# A nanobody against an Amphi-Trp domain-containing protein

The target was an Amphi-Trp domain-containing protein from a SAR202 cluster bacterium.

Target sequence: MNTSDSNEKSKVDSEFQKYSLVGSPFKDQLKELDRLIEKTKSGTNIQIETDQENLIAIAPMKAMQGKLKCSISKSETNNWLLKLKIN

Starting nanobody, numbered sequentially along the chain: QVQLQESGGGLVQAGGSLRLSCAASGSNLSNDKAGWYRQAPGKQRELLASINSGGSTKYADSVKDRFTISRDNAKNTVYLQINSLKPEDTAVYYCNSRLKINEYAYIDYWGQGTQVTVSS

Structure prediction before any mutation:
């Protein structure tokens, strides 16, 4: 069982460092995602806002390769949020 | 696109009950882990109950024995029965659906919330 069905109490996920890639070309966003993944591996919780569905399409694979937990949701501005942290 | 819509909130006297509903469109909730959360003013959003794709349920200690989560797959709807309500249960109640993509990645969908107000 990969997803915990256990009761996840409401958690405060404070201390995410927040980044926005909205408005940058996809190539630049991809490069920044790779950099932020390395920062996440160092122990920093990272939140990324992106307007690029292409970035969202590849993030799960990059998270798996880096053994990082990756949460995807809609942002308040109707873009995408990626949350990355050590598994 | 996936949309979740909560309903069933309102004003209720202490000791009363409400049934909250979360209707989904754009996805099949039976394949997701669904959950109910609440957030009171000035407080953090807290998980109350979840139901996985296999039908197993989990509850926060603060609400076990008073709250019951269930799912009606034919209606693509998840319910939260909330009984023996106390003023402390006053909050906005949110539905969540979590779609697993792989071992490390998931997508969260959230509803807009429904207000529950319990008067003393």
């Amino acid at each position: 069982m990969n997803t915990s069905d256990s009761n996840e109490k409401s958690k405060v996920d404070s201390e995410f460092q927040k980044y926005s890639l909205v408005g940058s070309p996809f190539k630049d966003q991809l490069k920044e995602l790779d950099r932020l993944i390395e920062k996440t591996k160092s122990g920093t919780n990272i939140q990324i806002e992106t307007d690029q569905e292409n970035l969202i399409a590849i993030a799960p694979m990059k998270a798996m390769q880096g053994k990082l937990k990756c949460s995807i949701s809609k942002s308040e501005t109707n873009n995408w949020l990626l949350k990355l942290k050590i598994n | 696109q996936v949309q979740l819509q909560e309903s069933g909130g309102g004003l209720v006297q202490a000791g009363g009950s409400l049934r909250l509903s979360c209707a989904a469109s754009g996805s099949n909730l039976s394949n997701d882990k669904a959950g109910w959360y609440r957030q009171a003013p000035g407080k953090q959003r807290e998980l109350l109950a979840s139901i996985n794709s296999g039908g197993s349920t989990k509850y926060a200690d603060s609400v076990k024995d008073r709250f019951t989560i269930s799912r009606d797959n034919a209606k693509n709807t998840v319910y939260l029965q909330i009984n023996s309500l106390k003023p402390e249960d006053t909050a906005v109640y949110y539905c969540n659906s979590r779609l697993k993509i792989n071992e490390y990645a998931y997508i969260d969908y959230w509803g807009q919330g429904t207000q529950v107000t319990v008067s003393s």

All structures and outcomes here came from computational predictions of the interface, not from measurements.

## The CDR3 strand and neighbouring loops

For the first candidate, Y59->W + Y104->F + Y106->W, the interface was predicted to bind about as well as in the starting design, which was kept. In CDR3, F104 lay against the target's M64, K67, L68 and N87 just as the tyrosine had, and kept its backbone hydrogen bond to C70, suggesting that the hydroxyl mattered little. W106 preserved the backbone pairing with target C70 and I72 and reached beyond S71 to K69, in a somewhat shifted pose. Position 59, in CDR2, made no lasting contact either way.

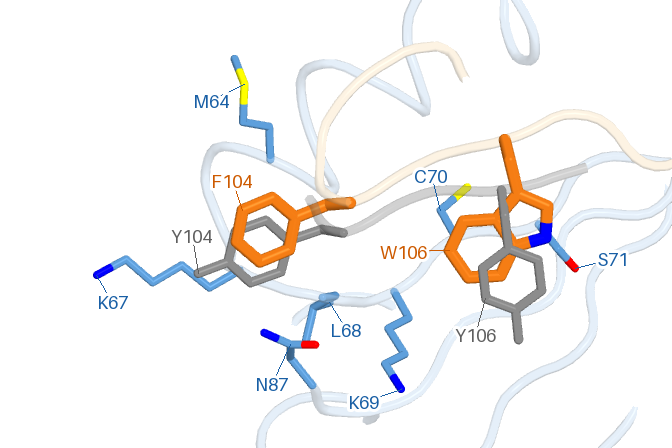
Y104->F + Y106->W beside target M64, L68, K69 and S71, with old side chains gray, new ones orange and target residues blue. These views use one predicted model apiece and draw its polar contacts as dashes; a bond that most other predictions lack is treated as absent in the text.

Per the model, A34->V + K58->D + D108->E probably boosted affinity, and this candidate became the best design so far. E108 gave up the aspartate's hydrogen bond to target S71 but stayed paired with the backbone of I72. The pose shifted, and the binder's I107 gained contact with target W80. That added hydrophobic burial may have helped, but no single mutation could be credited. Positions 34 (CDR1) and 58 (CDR2) had no stable contact before or after.

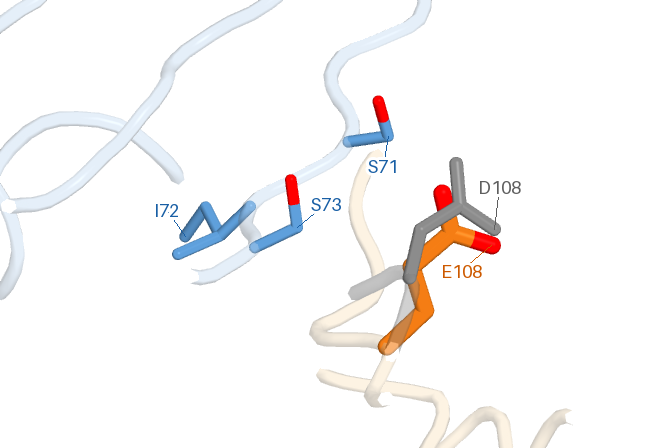
D108->E beside target S71, I72 and S73.

## The CDR3 tip and the target helix

It seemed from the prediction that Y104->G + Y106->V left affinity far lower than in the best design so far. The complex could not be placed reliably, so only the old contacts offered clues. Glycine removed the ring that had lain against target M64, K67 and L68 and made the backbone more flexible, while valine shortened the side chain over S71. Their effects could not be separated here.

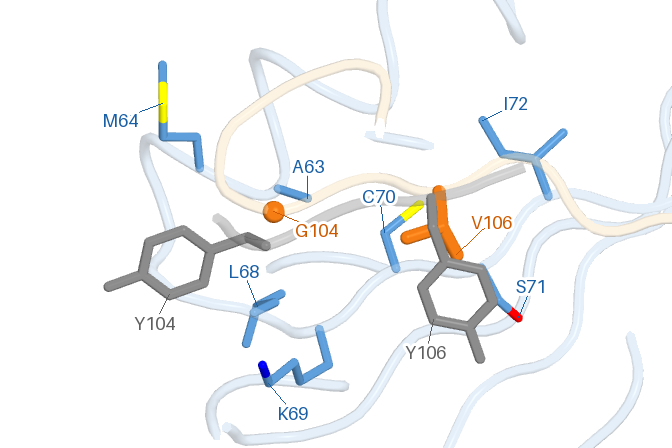
Y104->G + Y106->V laid onto the earlier design's pose, near target M64, L68, C70 and S71.

The I101->L + N102->G variant lost much of its predicted affinity and had no dependable binding mode. Both CDR3 residues had faced the target's short helix: I101 rested against P60, while N102 hydrogen-bonded to the P60 backbone and touched M64. Leucine kept the hydrophobic character in a different shape, but glycine had no side chain to replace the asparagine's amide.

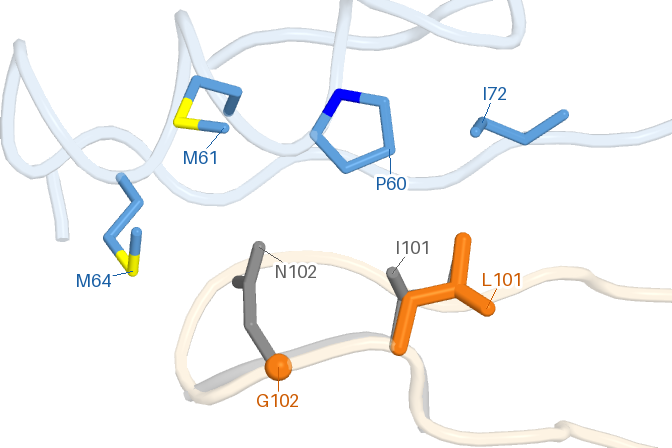
I101->L + N102->G laid onto the earlier design's pose, near target P60, M61 and M64.

Modelled engagement of the target by the Y104->Q + Y106->S variant waned sharply, and its placement became uncertain. Glutamine and serine could in principle still have paired with the target's C70 and I72 through their backbones. I inferred that this pairing needed side-chain support, such as the broad ring that position 104 had offered to target M64 and L68.

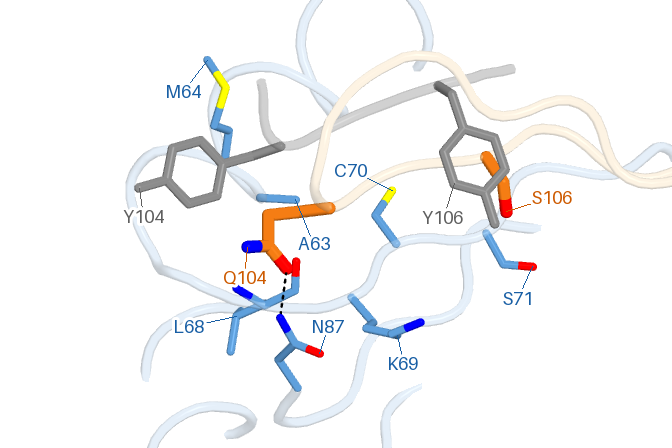
Y104->Q + Y106->S near target M64, L68, C70 and S71.

## Along the paired strands

For the E108->S + Y109->D variant, the interface was predicted to bind worse. The nanobody adopted a different pose, in which S108 had lost the backbone bond to target I72 and only grazed K18 and S20. At the end of CDR3, Y109 had brushed target K74 and W80, whereas D109 found no steady partner. Both serine and aspartate favor strand conformations less than the residues they replaced, which may have loosened the pairing.

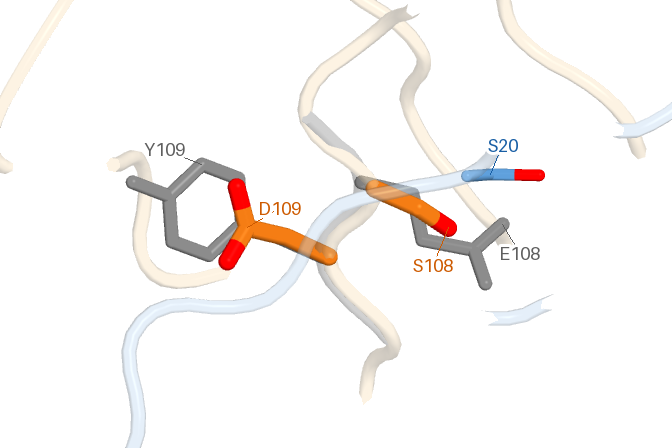
E108->S + Y109->D near target S20, with the old binder laid onto the new pose.

Per the model, Y104->F + Y106->W probably lowered affinity relative to the best design so far. F104 kept the tyrosine's contacts and added target A63, while W106 spread from S71 onto K69 and C70. The backbone bonds survived, but the pose shifted and the binder's A105 lost its contact with C70, perhaps displaced by the bulkier ring next door. These mutations had been neutral alongside Y59->W in the starting design, so their effect seemed to depend on context.

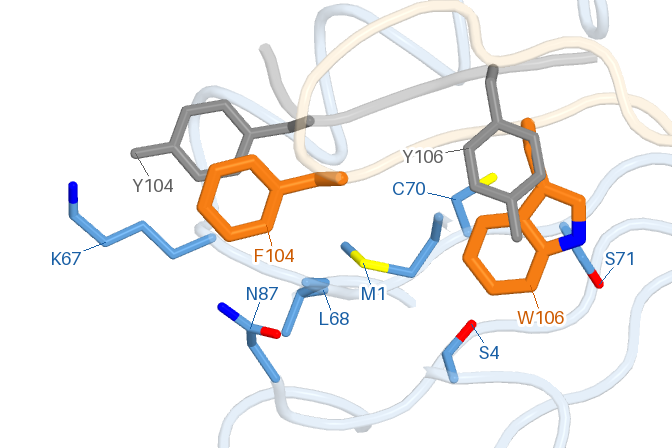
Y104->F + Y106->W near target K67, L68, C70, S71 and N87.

## Where the helix meets the strand

The prediction suggested that N102->G + Y106->H left affinity far lower, with no trustworthy arrangement of the complex. Glycine again removed the hydrogen bond to target P60 and the contact with M64. Histidine put a smaller, more polar ring where tyrosine had covered target S71.

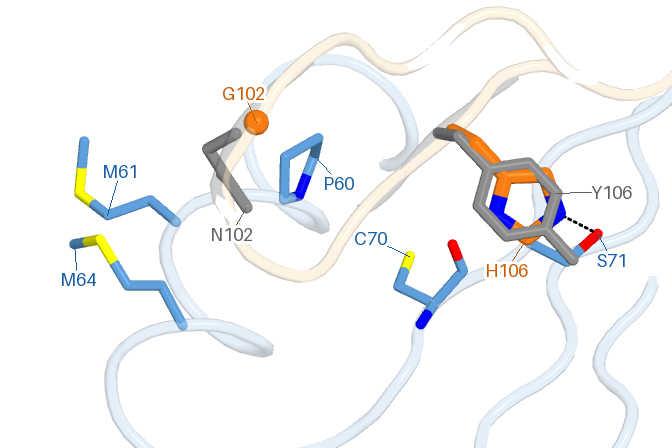
N102->G + Y106->H near target P60, M64, C70 and S71.

The N102->G + Y109->F variant also suffered a large loss of predicted affinity and could not be positioned with confidence. Y109 had only skimmed target K74 and W80, and phenylalanine removed just its hydroxyl. Suspicion therefore fell on N102->G, now shared by three steep declines, although it was never tested alone.

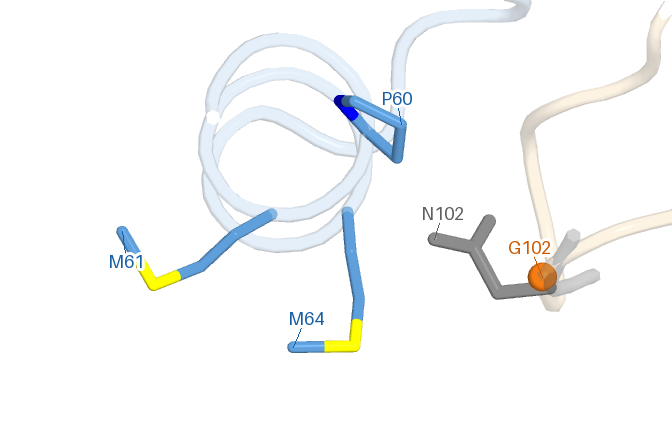
N102->G near target P60, M61 and M64.

Computed engagement by the N102->Y + Y104->M + E108->V variant fell steeply, leaving no reliable structure to inspect. Tyrosine was probably too long to reproduce the asparagine's bond to target P60, and methionine offered target M64 and L68 a flexible chain in place of a flat ring. Valine removed the charge from a residue whose steady contact, with target I72, had been through its backbone.

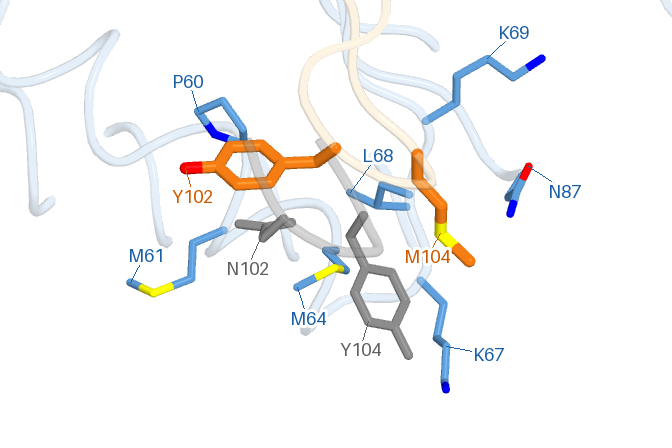
N102->Y + Y104->M near target P60, M64, K67 and L68.

## Hydrophobic contacts and the middle of CDR3

For the I101->Y + I107->T variant, binding was predicted to be far worse, and the model settled on no convincing pose. The isoleucines had supplied compact hydrophobic contacts, I101 with target P60 and I107 with target I72 and W80. Tyrosine may have crowded the proline, and threonine placed a hydroxyl against a nonpolar patch. Either could have been responsible.

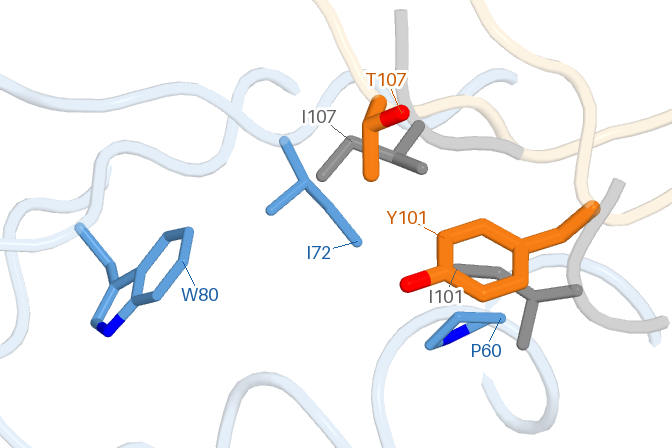
I101->Y + I107->T near target P60, I72 and W80.

According to the model, Y104->T + I107->L probably lowered affinity. In a shifted pose, T104 kept the backbone bond to target C70 and gained a hydrogen bond to the L68 backbone, but the tyrosine's packing against M64, K67, L68 and N87 was gone. L107 still touched target I72 but no longer W80. The new polar bond apparently did not repay the lost packing.

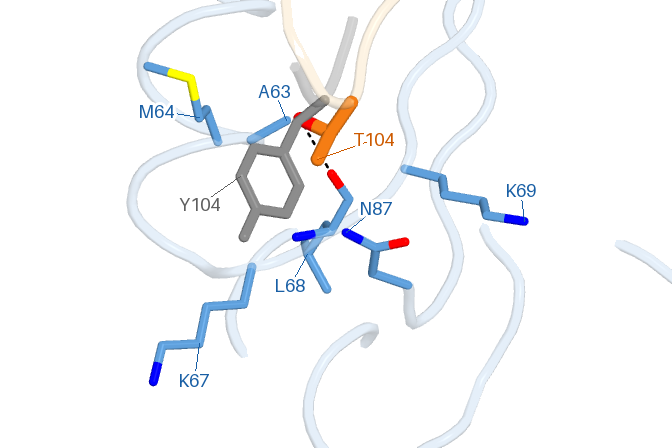
Y104->T near target M64, K67, L68 and N87.

It appeared that R98->E + Y106->V left predicted affinity higher, and this candidate became the best design so far. V106 kept the tyrosine's backbone bonds to target C70 and I72 and its contact with S71, as might be expected of a β-branched residue in a strand. Position 98, at the base of CDR3, made no steady contact with either charge, though the reversal could have suited this lysine-rich target. As the pose shifted, framework Q44 met target V12, while the binder's I107 drew away from I72 and W80.

The contacts did not clearly explain the gain. However, since valine was acceptable at 106, the earlier loss with Y104->G + Y106->V most likely came from the glycine.

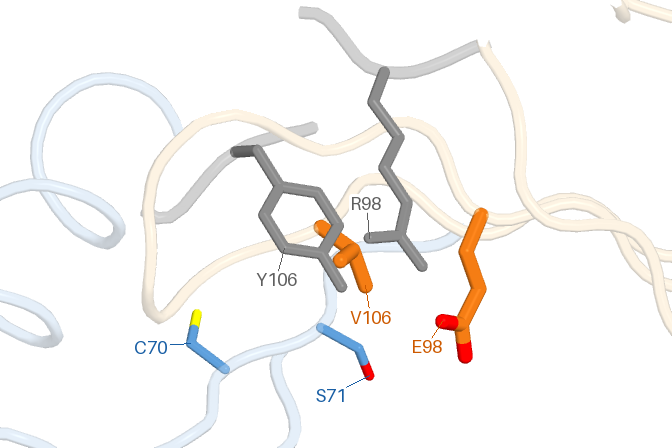
R98->E + Y106->V, with target C70 and S71.

The A105->I + V106->Q + E108->V variant shed much of its predicted affinity, and its pose could not be resolved. A105 had sat between target P60 and C70, where isoleucine may not have fitted. Positions 106 and 108 had carried the backbone pairing with target C70 and I72, so the mutations could have disturbed much of the strand at once.

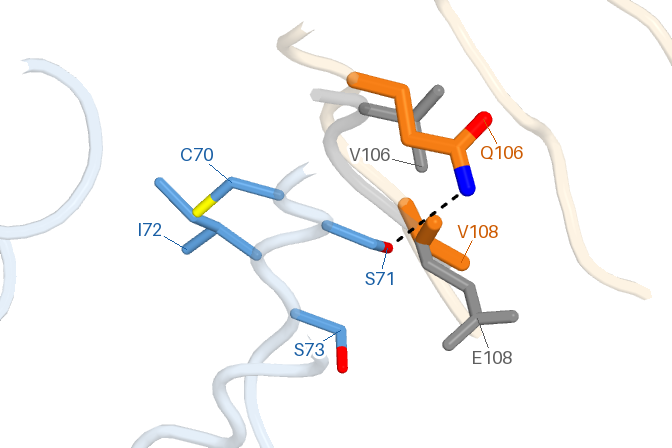
V106->Q + E108->V near target C70, S71, I72 and S73.

Predicted engagement by the K100->A + I107->M variant intensified, making it the best design so far. I107 had by then been only grazing target I72, and the longer, flexible methionine restored proper contact. CDR3 position 100 had no steady partner before or after, although removing its lysine further reduced the binder's positive charge. Either mutation could have contributed.

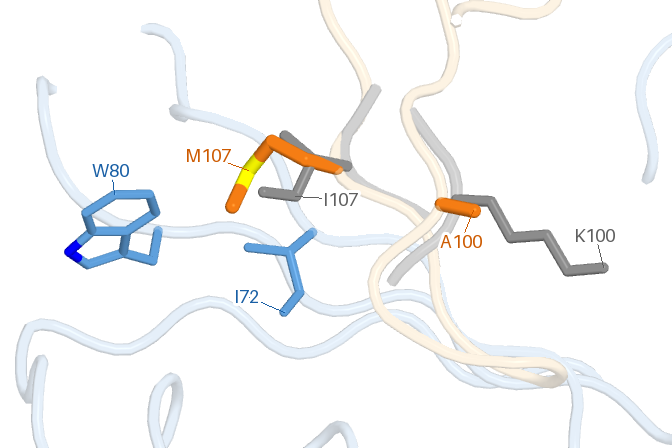
K100->A + I107->M, with target I72 and W80.

For the N102->L + Y104->E variant, the interface was predicted to bind far worse. In a shifted pose, L102 touched target P60 and M61 but lost the hydrogen bond and the contact with M64. E104 kept its backbone bond to target C70 and lay against K69 and N87, abandoning M64, K67 and L68. The nearby lysines apparently could not make a carboxylate a substitute for the ring.

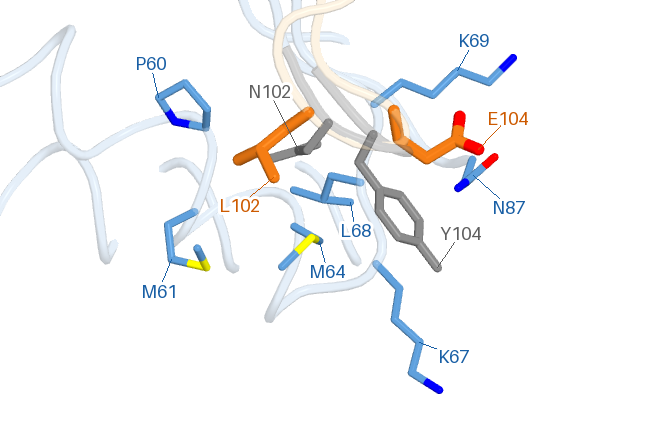
N102->L + Y104->E near target P60, M61, M64, K69 and N87.

## What the target wants from a binder

The best design overall carried A34->V + K58->D + R98->E + K100->A + Y106->V + I107->M + D108->E. It was predicted to bind far better than the start, with moderate confidence in its interface.

Final sequence: QVQLQESGGGLVQAGGSLRLSCAASGSNLSNDKVGWYRQAPGKQRELLASINSGGSTDYADSVKDRFTISRDNAKNTVYLQINSLKPEDTAVYYCNSELAINEYAVMEYWGQGTQVTVSS

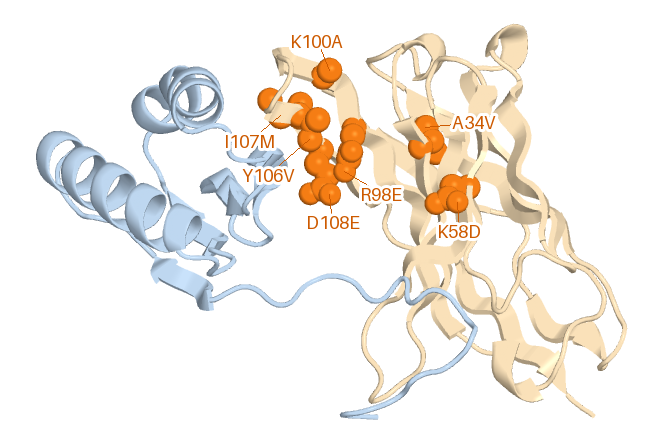
The final complex, with the target pale blue, the binder pale orange and side chains that differ from the start as orange spheres.

The predictions favored a CDR3 that paired as a strand with target C70 and I72 through binder positions 104, 106 and 108, while its tip held the helix at P60 and M64. The tip did best with I101 against the proline, N102 bonded to the proline's backbone, an aromatic ring at 104, preferably tyrosine, and a small residue at 105. Along the strand, valine sufficed at 106, a hydrophobic side chain able to reach target I72 suited 107, and an acidic residue worked at 108.

The final model also used the nanobody's flank. Framework Q44 contacted target V12 and hydrogen-bonded to E15, while R45 formed backbone and salt-bridge interactions with D13, despite sitting near the like-charged K83. The binder's L47 and A60 met target K11, and its D61 met K9. Binder D58, without a steady partner when introduced, now formed a salt bridge with K11. Every improving candidate removed a positive charge from the binder, though always alongside other mutations.

The predictions argued against replacing N102, removing the ring at 104, adding bulk at 101 or 105, or putting serine or aspartate at the end of the strand. Those changes were all tested in combinations, so the warnings remained inferences, best supported at 102 and 104.